Designing a minibinder against a Pirellulaceae carboxypeptidase regulatory-like domain-containing protein

Target sequence: MLAGCEEAKPGLKGVQGKVTVDGQPAPEGSQVSFNLVGGSYSFTTRTSATGEYSYLPPPQAPLEAGEYEVAVLPPPSQTTTDETGLSIEVKTKGAPKNYGKFSDPKSSGIKATLGGEVITLDIAVET

Starting binder, 63 residues: QSFYEFFRRNGYREREYYDWVYNFQFNYYVREYGIRDRREFDRIFRRREREYGEYFYREFFAQ

This is the structural model for those sequences.
């Protein structure tokens, strides 16, 4: 929920919205990636338990303006990696697959122009 | 001024701050070292986390 940032919204650059998968809120932790067309800049963020996401960088380090191609991936499983602190355990879940064409920015058909005022982009993934 | 204080003052959650830090670092390494594959970056970042980052990991992965 982005209500705590309403005072700053008109001056922020970024994107927010909601992701659904087959009409239901995307699972918590689903990844939403934004890939700048014609450049190497990109960012990824994650959905909340209600399928909502946001990426609102501070004004001191704004996102790069331009057209973005968007992809959605299911949340990663908890993974156990080497003794670092980054993962917990490796598991195979009942939904280990990507979301087909929606998981590749070039085939998803989802685009957004960012760099002005914050926009709302709602994404409907069909499997 | 600090980006952490910005996020905190504006009511962002720790996960949102971590997402920003991760993406800021990724784009820095893309620019400076030509790393374009996020899987390659994630592998390198995780190794550096092991060496320097137990404090950093706790700070940013607390949920």
């Amino acid at each position: 929920m982005l209500a705590g940032c309403e005072e700053a919204k008109p001056g922020l650059k970024g994107v927010q919205g909601k992701v659904t998968v087959d009409g239901q809120p995307a699972p918590e932790g689903s990844q939403v990636s934004f890939n700048l067309v014609g450049g190497s800049y990109s960012f990824t963020t994650r959905t909340s338990a209600t399928g909502e996401y946001s990426y609102l960088p501070p004004p001191q380090a704004p996102l790069e303006a331009g057209e973005y191609e968007v992809a959605v991936l299911p949340p990663p499983s908890q993974t156990t990696t080497d003794e670092t602190g980054l993962s917990i355990e490796v598991k195979t879940k009942g939904a280990p697959k990507n979301y087909g064409k929606f998981s590749d920015p070039k085939s998803s058909g989802i685009k957004a122009t960012l760099g002005g005022e914050v926009i709302t982009l709602d994404i409907a993934v069909e499997t | 001024q600090s980006f952490y204080e910005f996020f905190r003052r504006n009511g962002y959650r720790e996960r949102e701050y971590y997402d920003w830090v991760y993406n800021f670092q990724f784009n820095y390494y893309v620019r400076e070292y030509g790393i374009r594959d996020r899987r390659e970056f994630d592998r390198i970042f995780r190794r550096r986390e092991r060496e320097y980052g137990e404090y950093f990991y706790r700070e940013f992965f607390a949920q």

The site combines an exposed strand, target Ser42 to Arg46, with nearby Tyr41, Tyr55 and a proline-rich loop from Leu56 to Ala61. The binder's second helix lies along the strand, its first helix covers the loop, and its third reaches target Ser42 and residues around Leu86. All structures and effects on binding here are computed, and none has been tested by experiment. Each candidate is built from the working design, the best so far, and compared with it. Mutated residues are always the binder's.

1. We begin with lysine in place of Tyr12 and tyrosine in place of Arg46. Tyr12 rests on target Leu56 and hydrogen-bonds to its backbone, while binder Arg46 grazes target Leu86 and Ser87. If these mutations are applied, predicted binding goes far down. No reliable bound arrangement emerges. Lysine probably cannot replace a ring that both covers a nonpolar side chain and positions a hydroxyl, though either mutation could be responsible.

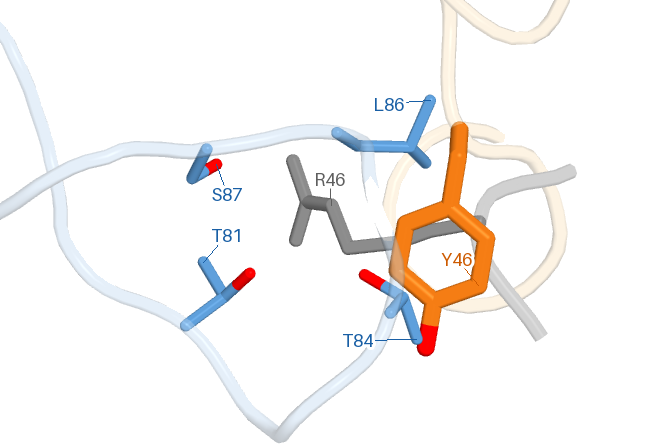
Tyrosine in place of binder Arg46, overlaid on the earlier pose near target Leu86 and Ser87, with the old side chain gray, the new one orange and target residues blue. Throughout, dashed lines are the polar contacts of just the one model drawn; the text counts only contacts that most of the models share.

2. This candidate has serine in place of Phe3, which lies against target Pro58, Gln60 and Ala61, and phenylalanine in place of Arg46, at the fringe near target Leu86. Against the working design, it likely loses on binding by a wide margin. The model cannot place it with confidence. Serine would leave the loop less covered, but both candidates so far also put a ring at position 46, so the cause is ambiguous.

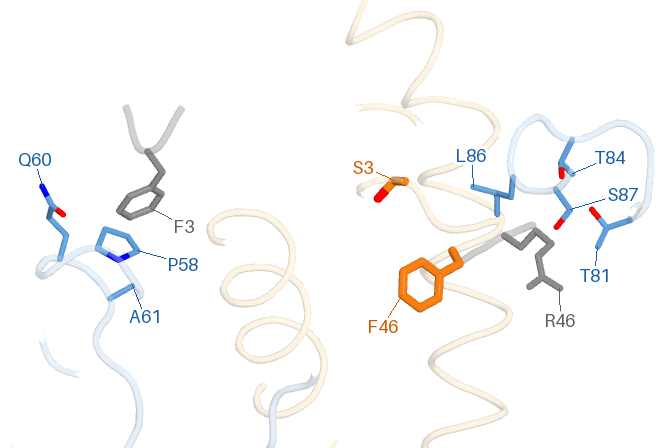
Serine at 3 and phenylalanine at 46, overlaid on the earlier pose near target Pro58, Gln60, Ala61 and Leu86.

3. Take tyrosine in place of Asn10 and phenylalanine in place of Asn23. Asn10 has no stable target contact. Asn23 sits against target Phe43 and Tyr55 and hydrogen-bonds to the Thr44 backbone. The pair is likely a large setback for binding, and its docking is uncertain. Aromatic neighbors might seem to invite phenylalanine, but its ring cannot make the backbone hydrogen bond, a plausible source of the loss.

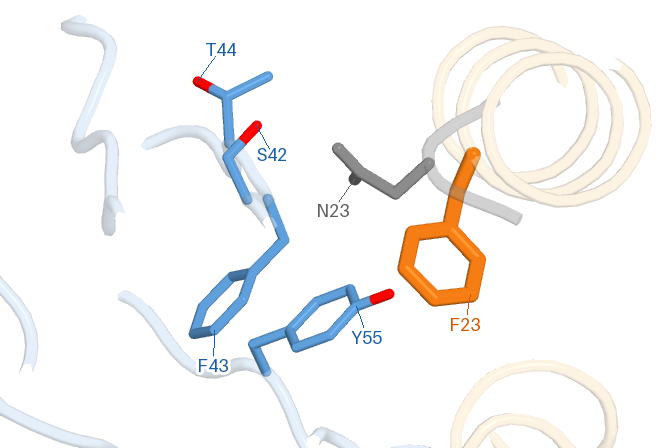
Phenylalanine in place of Asn23, overlaid on the earlier pose beside target Phe43, Thr44 and Tyr55.

4. Here we have serine in place of Arg13, in a loop, and valine in place of Phe60, in the third helix. Neither original residue holds a contact with the target. What these mutations produce is tighter predicted binding, and the candidate becomes the working design. The new residues also stay clear of the target, so contacts do not explain the gain.

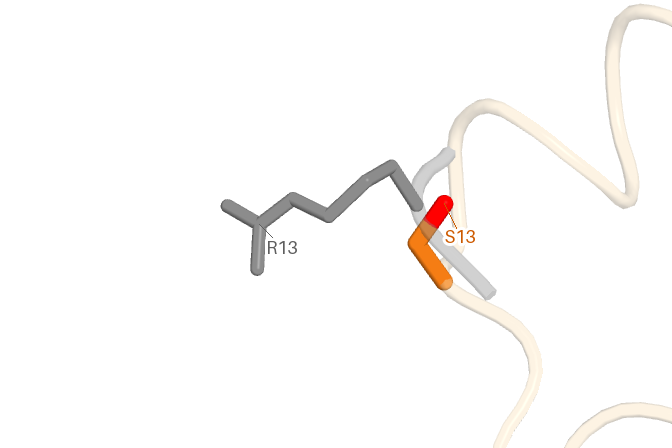
Serine in place of Arg13, with no target residue near enough to draw.

5. Consider valine in place of Phe26, which brushes target Ser42, and methionine in place of Arg47, which makes no lasting contact. Should the binder carry both, its affinity is expected to fall sharply. Neither new residue engages the target, although binder Arg38 gains a hydrogen bond to the Ser42 backbone. The contacts say little about why. Valine favors helices poorly and may weaken the second helix.

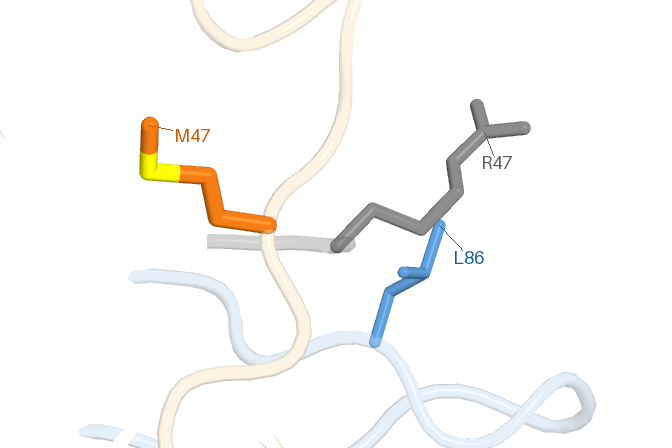
Methionine in place of Arg47 near target Leu86, with the old binder overlaid on the new pose.

6. Now put methionine in place of Phe6 and aspartate in place of Arg38. Phe6 covers target Pro58, Pro59 and Gln60, and Arg38 hydrogen-bonds to target Ser42. This form is predicted to grip the target far less tightly, with no well-defined complex. Aspartate is probably too short to reach Ser42 and reverses the charge, while methionine gives up a flat face suited to proline rings.

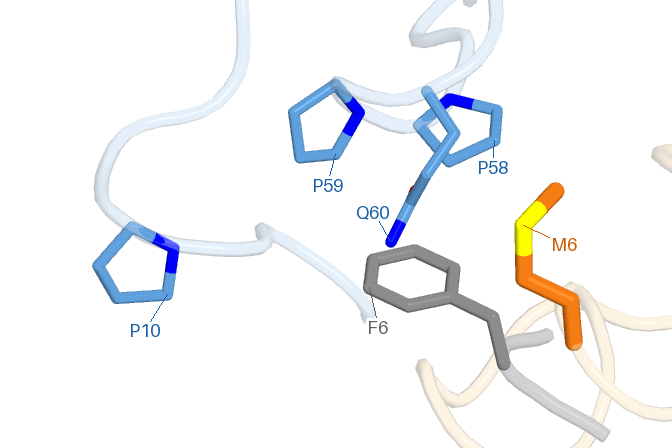
Methionine in place of Phe6 beside target Pro58, Pro59 and Gln60.

7. This candidate places tyrosine at Asn23 and methionine at Asn27. Asn23 bonds to the target's Thr44 backbone, while Asn27 bonds to the Ser42 backbone and leans on Tyr41. If both are applied, computed binding drops steeply, and the binder finds no dependable position. An exposed strand offers unpaired backbone groups that asparagine's amide can satisfy. These larger side chains probably cover those groups without pairing with them.

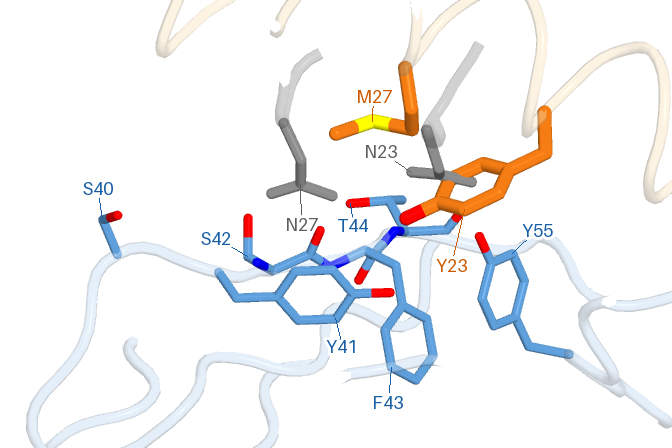
Tyrosine at 23 and methionine at 27, overlaid on the earlier pose along target Tyr41 to Thr44.

8. Next come phenylalanine in place of Trp20, which nestles against target Tyr55, Pro57 and Pro58, and tryptophan in place of Gln25, which is out of steady contact. Against the working design, the pair likely wins on binding, and both mutations carry forward. Phe20 keeps those partners and adds target Leu56, while Trp25 stays off the target. The binder shifts: its Asp19 settles against target Thr45 and Tyr55 and its Tyr22 against Thr44, while its Phe3 and Phe6 leave Pro58. Closer seating on the strand may explain the gain, but neither mutation can be credited alone.

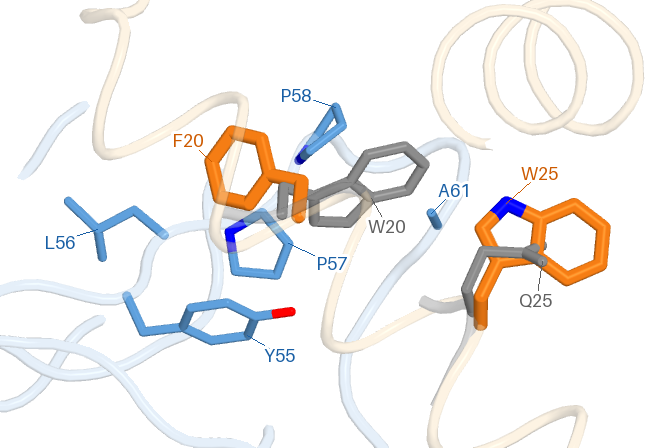
Phenylalanine at 20 and tryptophan at 25, with target Tyr55 to Pro58 and Ala61.

9. Take proline in place of Arg15 and methionine in place of Arg38. Arg15 only skims target Arg46, whereas Arg38 hydrogen-bonds to target Ser42 and lies against Thr44. The combination is likely a major setback for binding. Neither replacement holds the target, and the binder shifts, returning its Phe3 and Phe6 to Pro58 while pulling its Asp19 and Phe20 off Tyr55. Methionine lacks arginine's hydrogen-bond donors, and proline may distort the second helix.

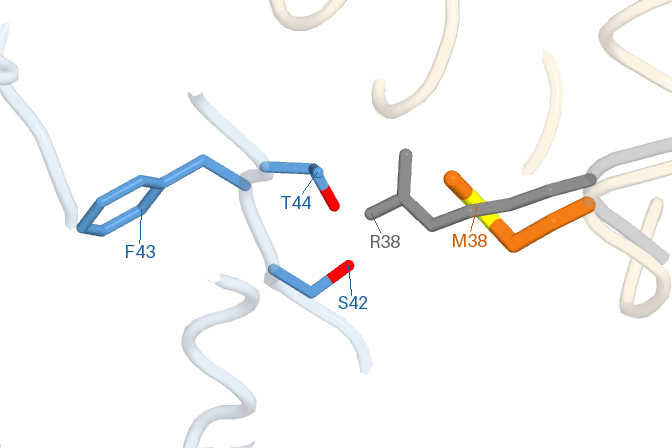
Methionine in place of Arg38 beside target Ser42, Phe43 and Thr44.

10. Here leucine stands in place of Phe20, which contacts target Tyr55 through Pro58, and aspartate in place of Asn27, the partner of the target's Ser42 backbone. What they produce is much weaker predicted binding, without a trustworthy docked structure. Leucine offers no aromatic face to the prolines. Aspartate keeps asparagine's shape but cannot donate a hydrogen bond and brings a charge that is costly to bury. Either could account for the result.

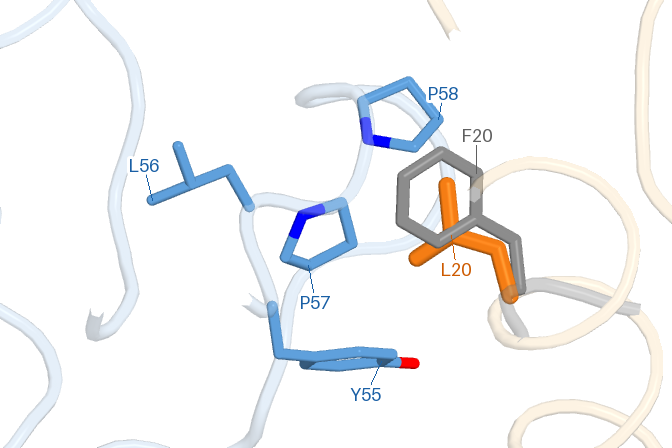
Leucine in place of Phe20, overlaid on the earlier pose beside target Tyr55 to Pro58.

11. Consider leucine in place of Glu16, which just reaches target Ser54, and tyrosine in place of Asp19, which hydrogen-bonds to target Thr45 and rests on Tyr55. Should the binder carry these, its modeled affinity falls a long way. Its placement on the target becomes uncertain. A compact carboxylate suits the threonine hydroxyl, and a tyrosine ring may crowd this closely fitted spot.

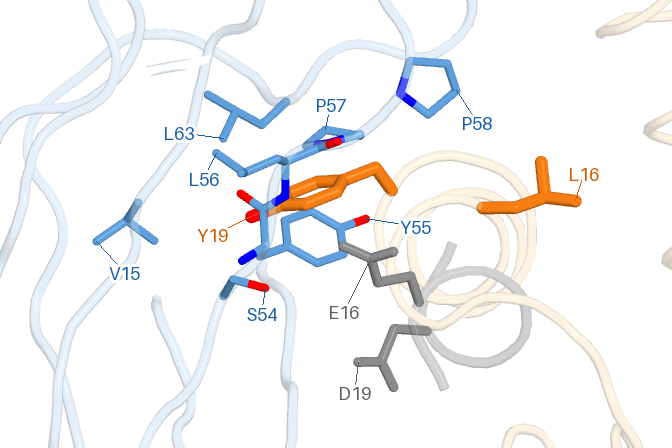
Leucine at 16 and tyrosine at 19, overlaid on the earlier pose near target Ser54 to Pro58.

12. Now put leucine in place of both Phe20 and Asn23, which flank target Tyr55, with Asn23 also bonded to the Thr44 backbone. The double-leucine form is predicted to hold the target much less tightly, and no convincing complex forms. Leucine is close to asparagine in size, so at 23 the missing amide is a likelier problem than bulk. The lost ring at 20 may contribute too.

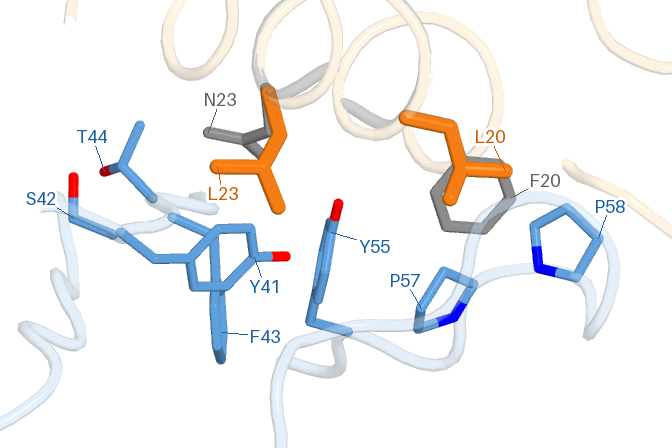
Leucines at 20 and 23, overlaid on the earlier pose near target Phe43, Thr44, Tyr55 and Pro58.

13. This candidate has aspartate in place of Ser13, which is away from the target, and tryptophan in place of Phe20, which lies on target Tyr55 through Pro58. If these mutations are applied, predicted binding goes up, and both join the working design. Trp20 contacts Tyr55, Pro57 and Pro58 but not Leu56, and Asp13 makes no steady contact. The contacts leave the gain unexplained. Since opposite swaps at 20 each accompany an improvement, either ring appears acceptable, and the partner mutations may matter.

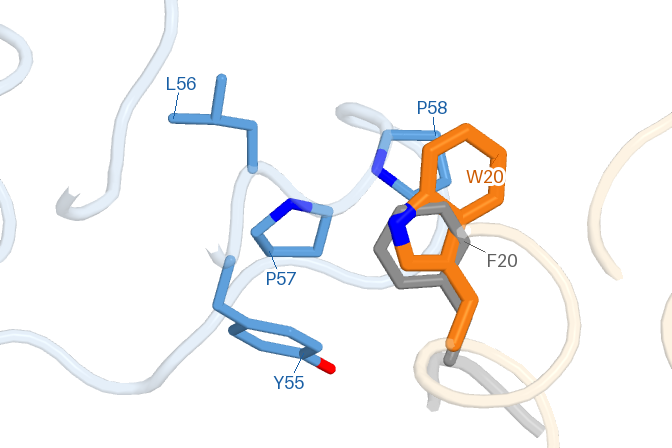
Tryptophan in place of Phe20 beside target Tyr55 to Pro58.

14. Take aspartate in place of Asn27, at target Tyr41 and Ser42, and methionine in place of Phe61. In the working design, Phe61 rests on target Pro58 and its backbone hydrogen-bonds to Gln60. Against that design, the candidate likely loses heavily on binding, and the model settles on no clear arrangement. Aspartate at 27 now accompanies a loss with different partners, which suggests that the neutral amide matters, though removing the ring from Pro58 could also hurt.

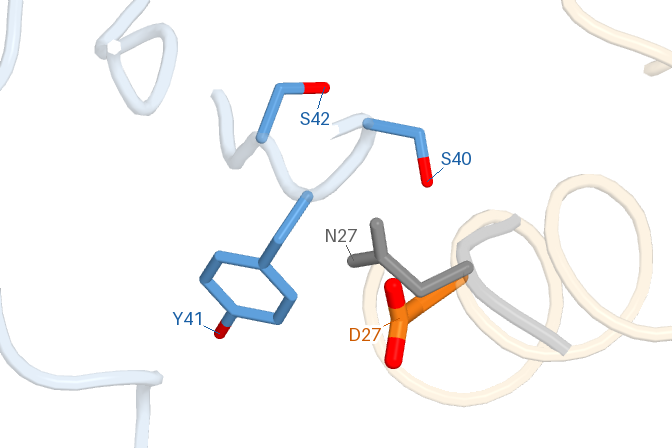
Aspartate in place of Asn27, overlaid on the earlier pose beside target Ser40, Tyr41 and Ser42.

15. Here we have leucine in place of Phe26, lightly touching target Ser42, and valine in place of Arg38, hydrogen-bonded to that serine. The pair is likely a severe setback for binding, with no reliable docking. Valine has neither the reach nor the polar tip of arginine. Leucine suits helices well, so if position 26 contributes here and in candidate 5, the lost ring is the more consistent explanation.

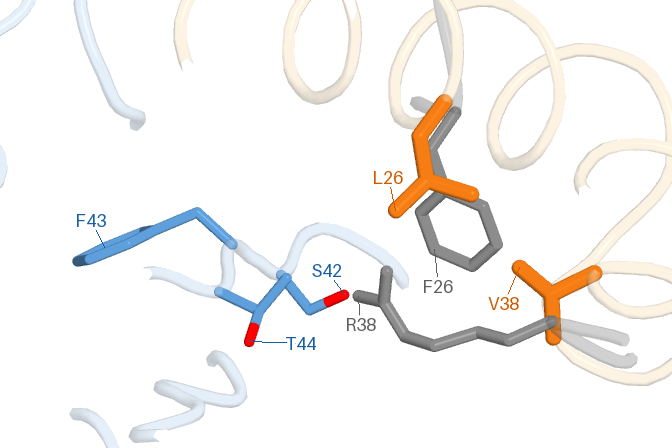
Leucine at 26 and valine at 38, overlaid on the earlier pose near target Ser42 to Thr44.

16. Consider phenylalanine in place of Asp19 and tryptophan in place of Asn27, which hydrogen-bond to target Thr45 and the Ser42 backbone, respectively. What these mutations produce is far weaker computed binding. The bound position is left unresolved. Large rings probably push the helix off the strand while displacing its polar anchors.

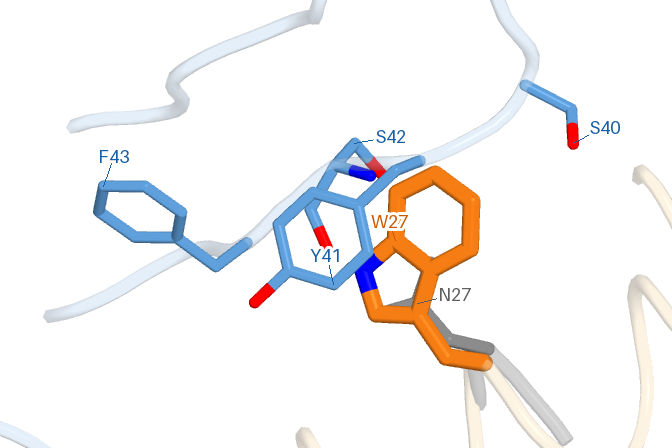
Tryptophan in place of Asn27, overlaid on the earlier pose beside target Ser40 to Phe43.

17. Now put glycine in place of Arg15, which grazes target Arg46 and Ser48, and tryptophan in place of Phe61, at target Pro58 and Gln60. Should the binder carry both, its affinity is predicted to fall greatly. Gly15 still brushes target Arg46, but Trp61 loses the loop. The binder shifts, its Phe3 taking over the loop as its Asp19 loses packing on Thr45 and Tyr55 and its Phe56 leaves Ala61. Tryptophan may be too large here, and glycine may loosen the helix.

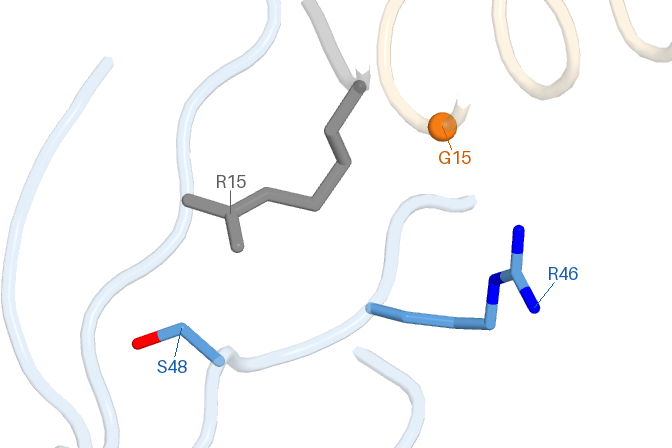
Glycine in place of Arg15 near target Arg46 and Ser48.

18. This candidate has methionine in place of Asn23 and threonine in place of Arg38, the hydrogen-bond partners of the target's Thr44 backbone and Ser42. This form is expected to grip the target far less tightly. It docks differently, with Met23 against target Thr45 and Tyr55 and Thr38 just reaching target Arg46 and Pro76. Those hydrogen bonds are gone, which suggests that they help set the helix's position along the strand.

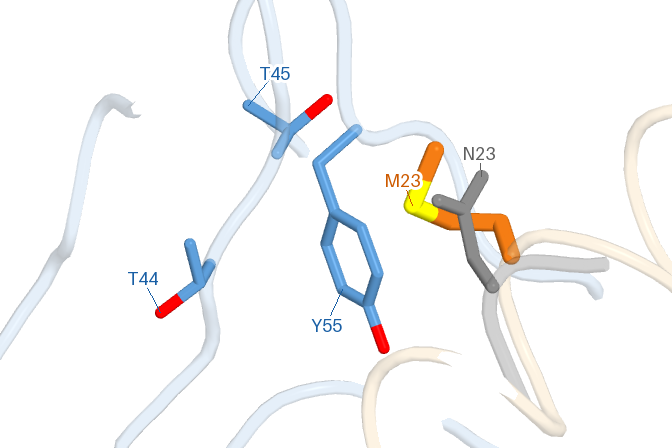
Methionine in place of Asn23 near target Thr44, Thr45 and Tyr55, with the old binder overlaid on the new pose.

The best design overall is candidate 13, predicted to bind far better than the start, with a confidently modeled interface. It carries Asp13, Trp25 and Val60, and position 20 is back to tryptophan.

Final sequence: QSFYEFFRRNGYDEREYYDWVYNFWFNYYVREYGIRDRREFDRIFRRREREYGEYFYREVFAQ

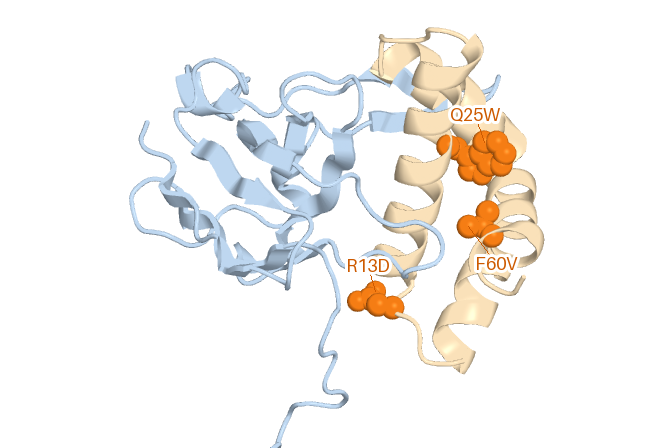
The final complex, with the target pale blue, the binder pale orange and side chains that differ from the start as orange spheres.

What does this target want? The predictions favor a helix with compact polar side chains facing the strand: binder Asn23 and Asn27 for the Thr44 and Ser42 backbones, and Asp19 for Thr45. Binder Tyr22 packs on Thr44, and the long hydrogen-bond donor Arg38 reaches Ser42. For the proline-rich loop they favor rings, with tryptophan or phenylalanine at binder position 20 against Tyr55, Pro57 and Pro58, and Phe61 on Pro58. Binder Phe56 and Val60 complete the cover at Ala61 and Gln60.

The predictions disfavor aromatic or greasy replacements at 19, 23 and 27, aspartate at 27, short or nonpolar residues at 38, leucine at 20, smaller side chains at 26, methionine or tryptophan at 61, and proline or glycine at 15. Because mutations come in pairs, these cautions are inferences, strongest at 23, 27 and 38, where several different replacements all accompany large predicted losses. They favor preserving that polar core and an aromatic residue at 20 while varying positions outside the interface.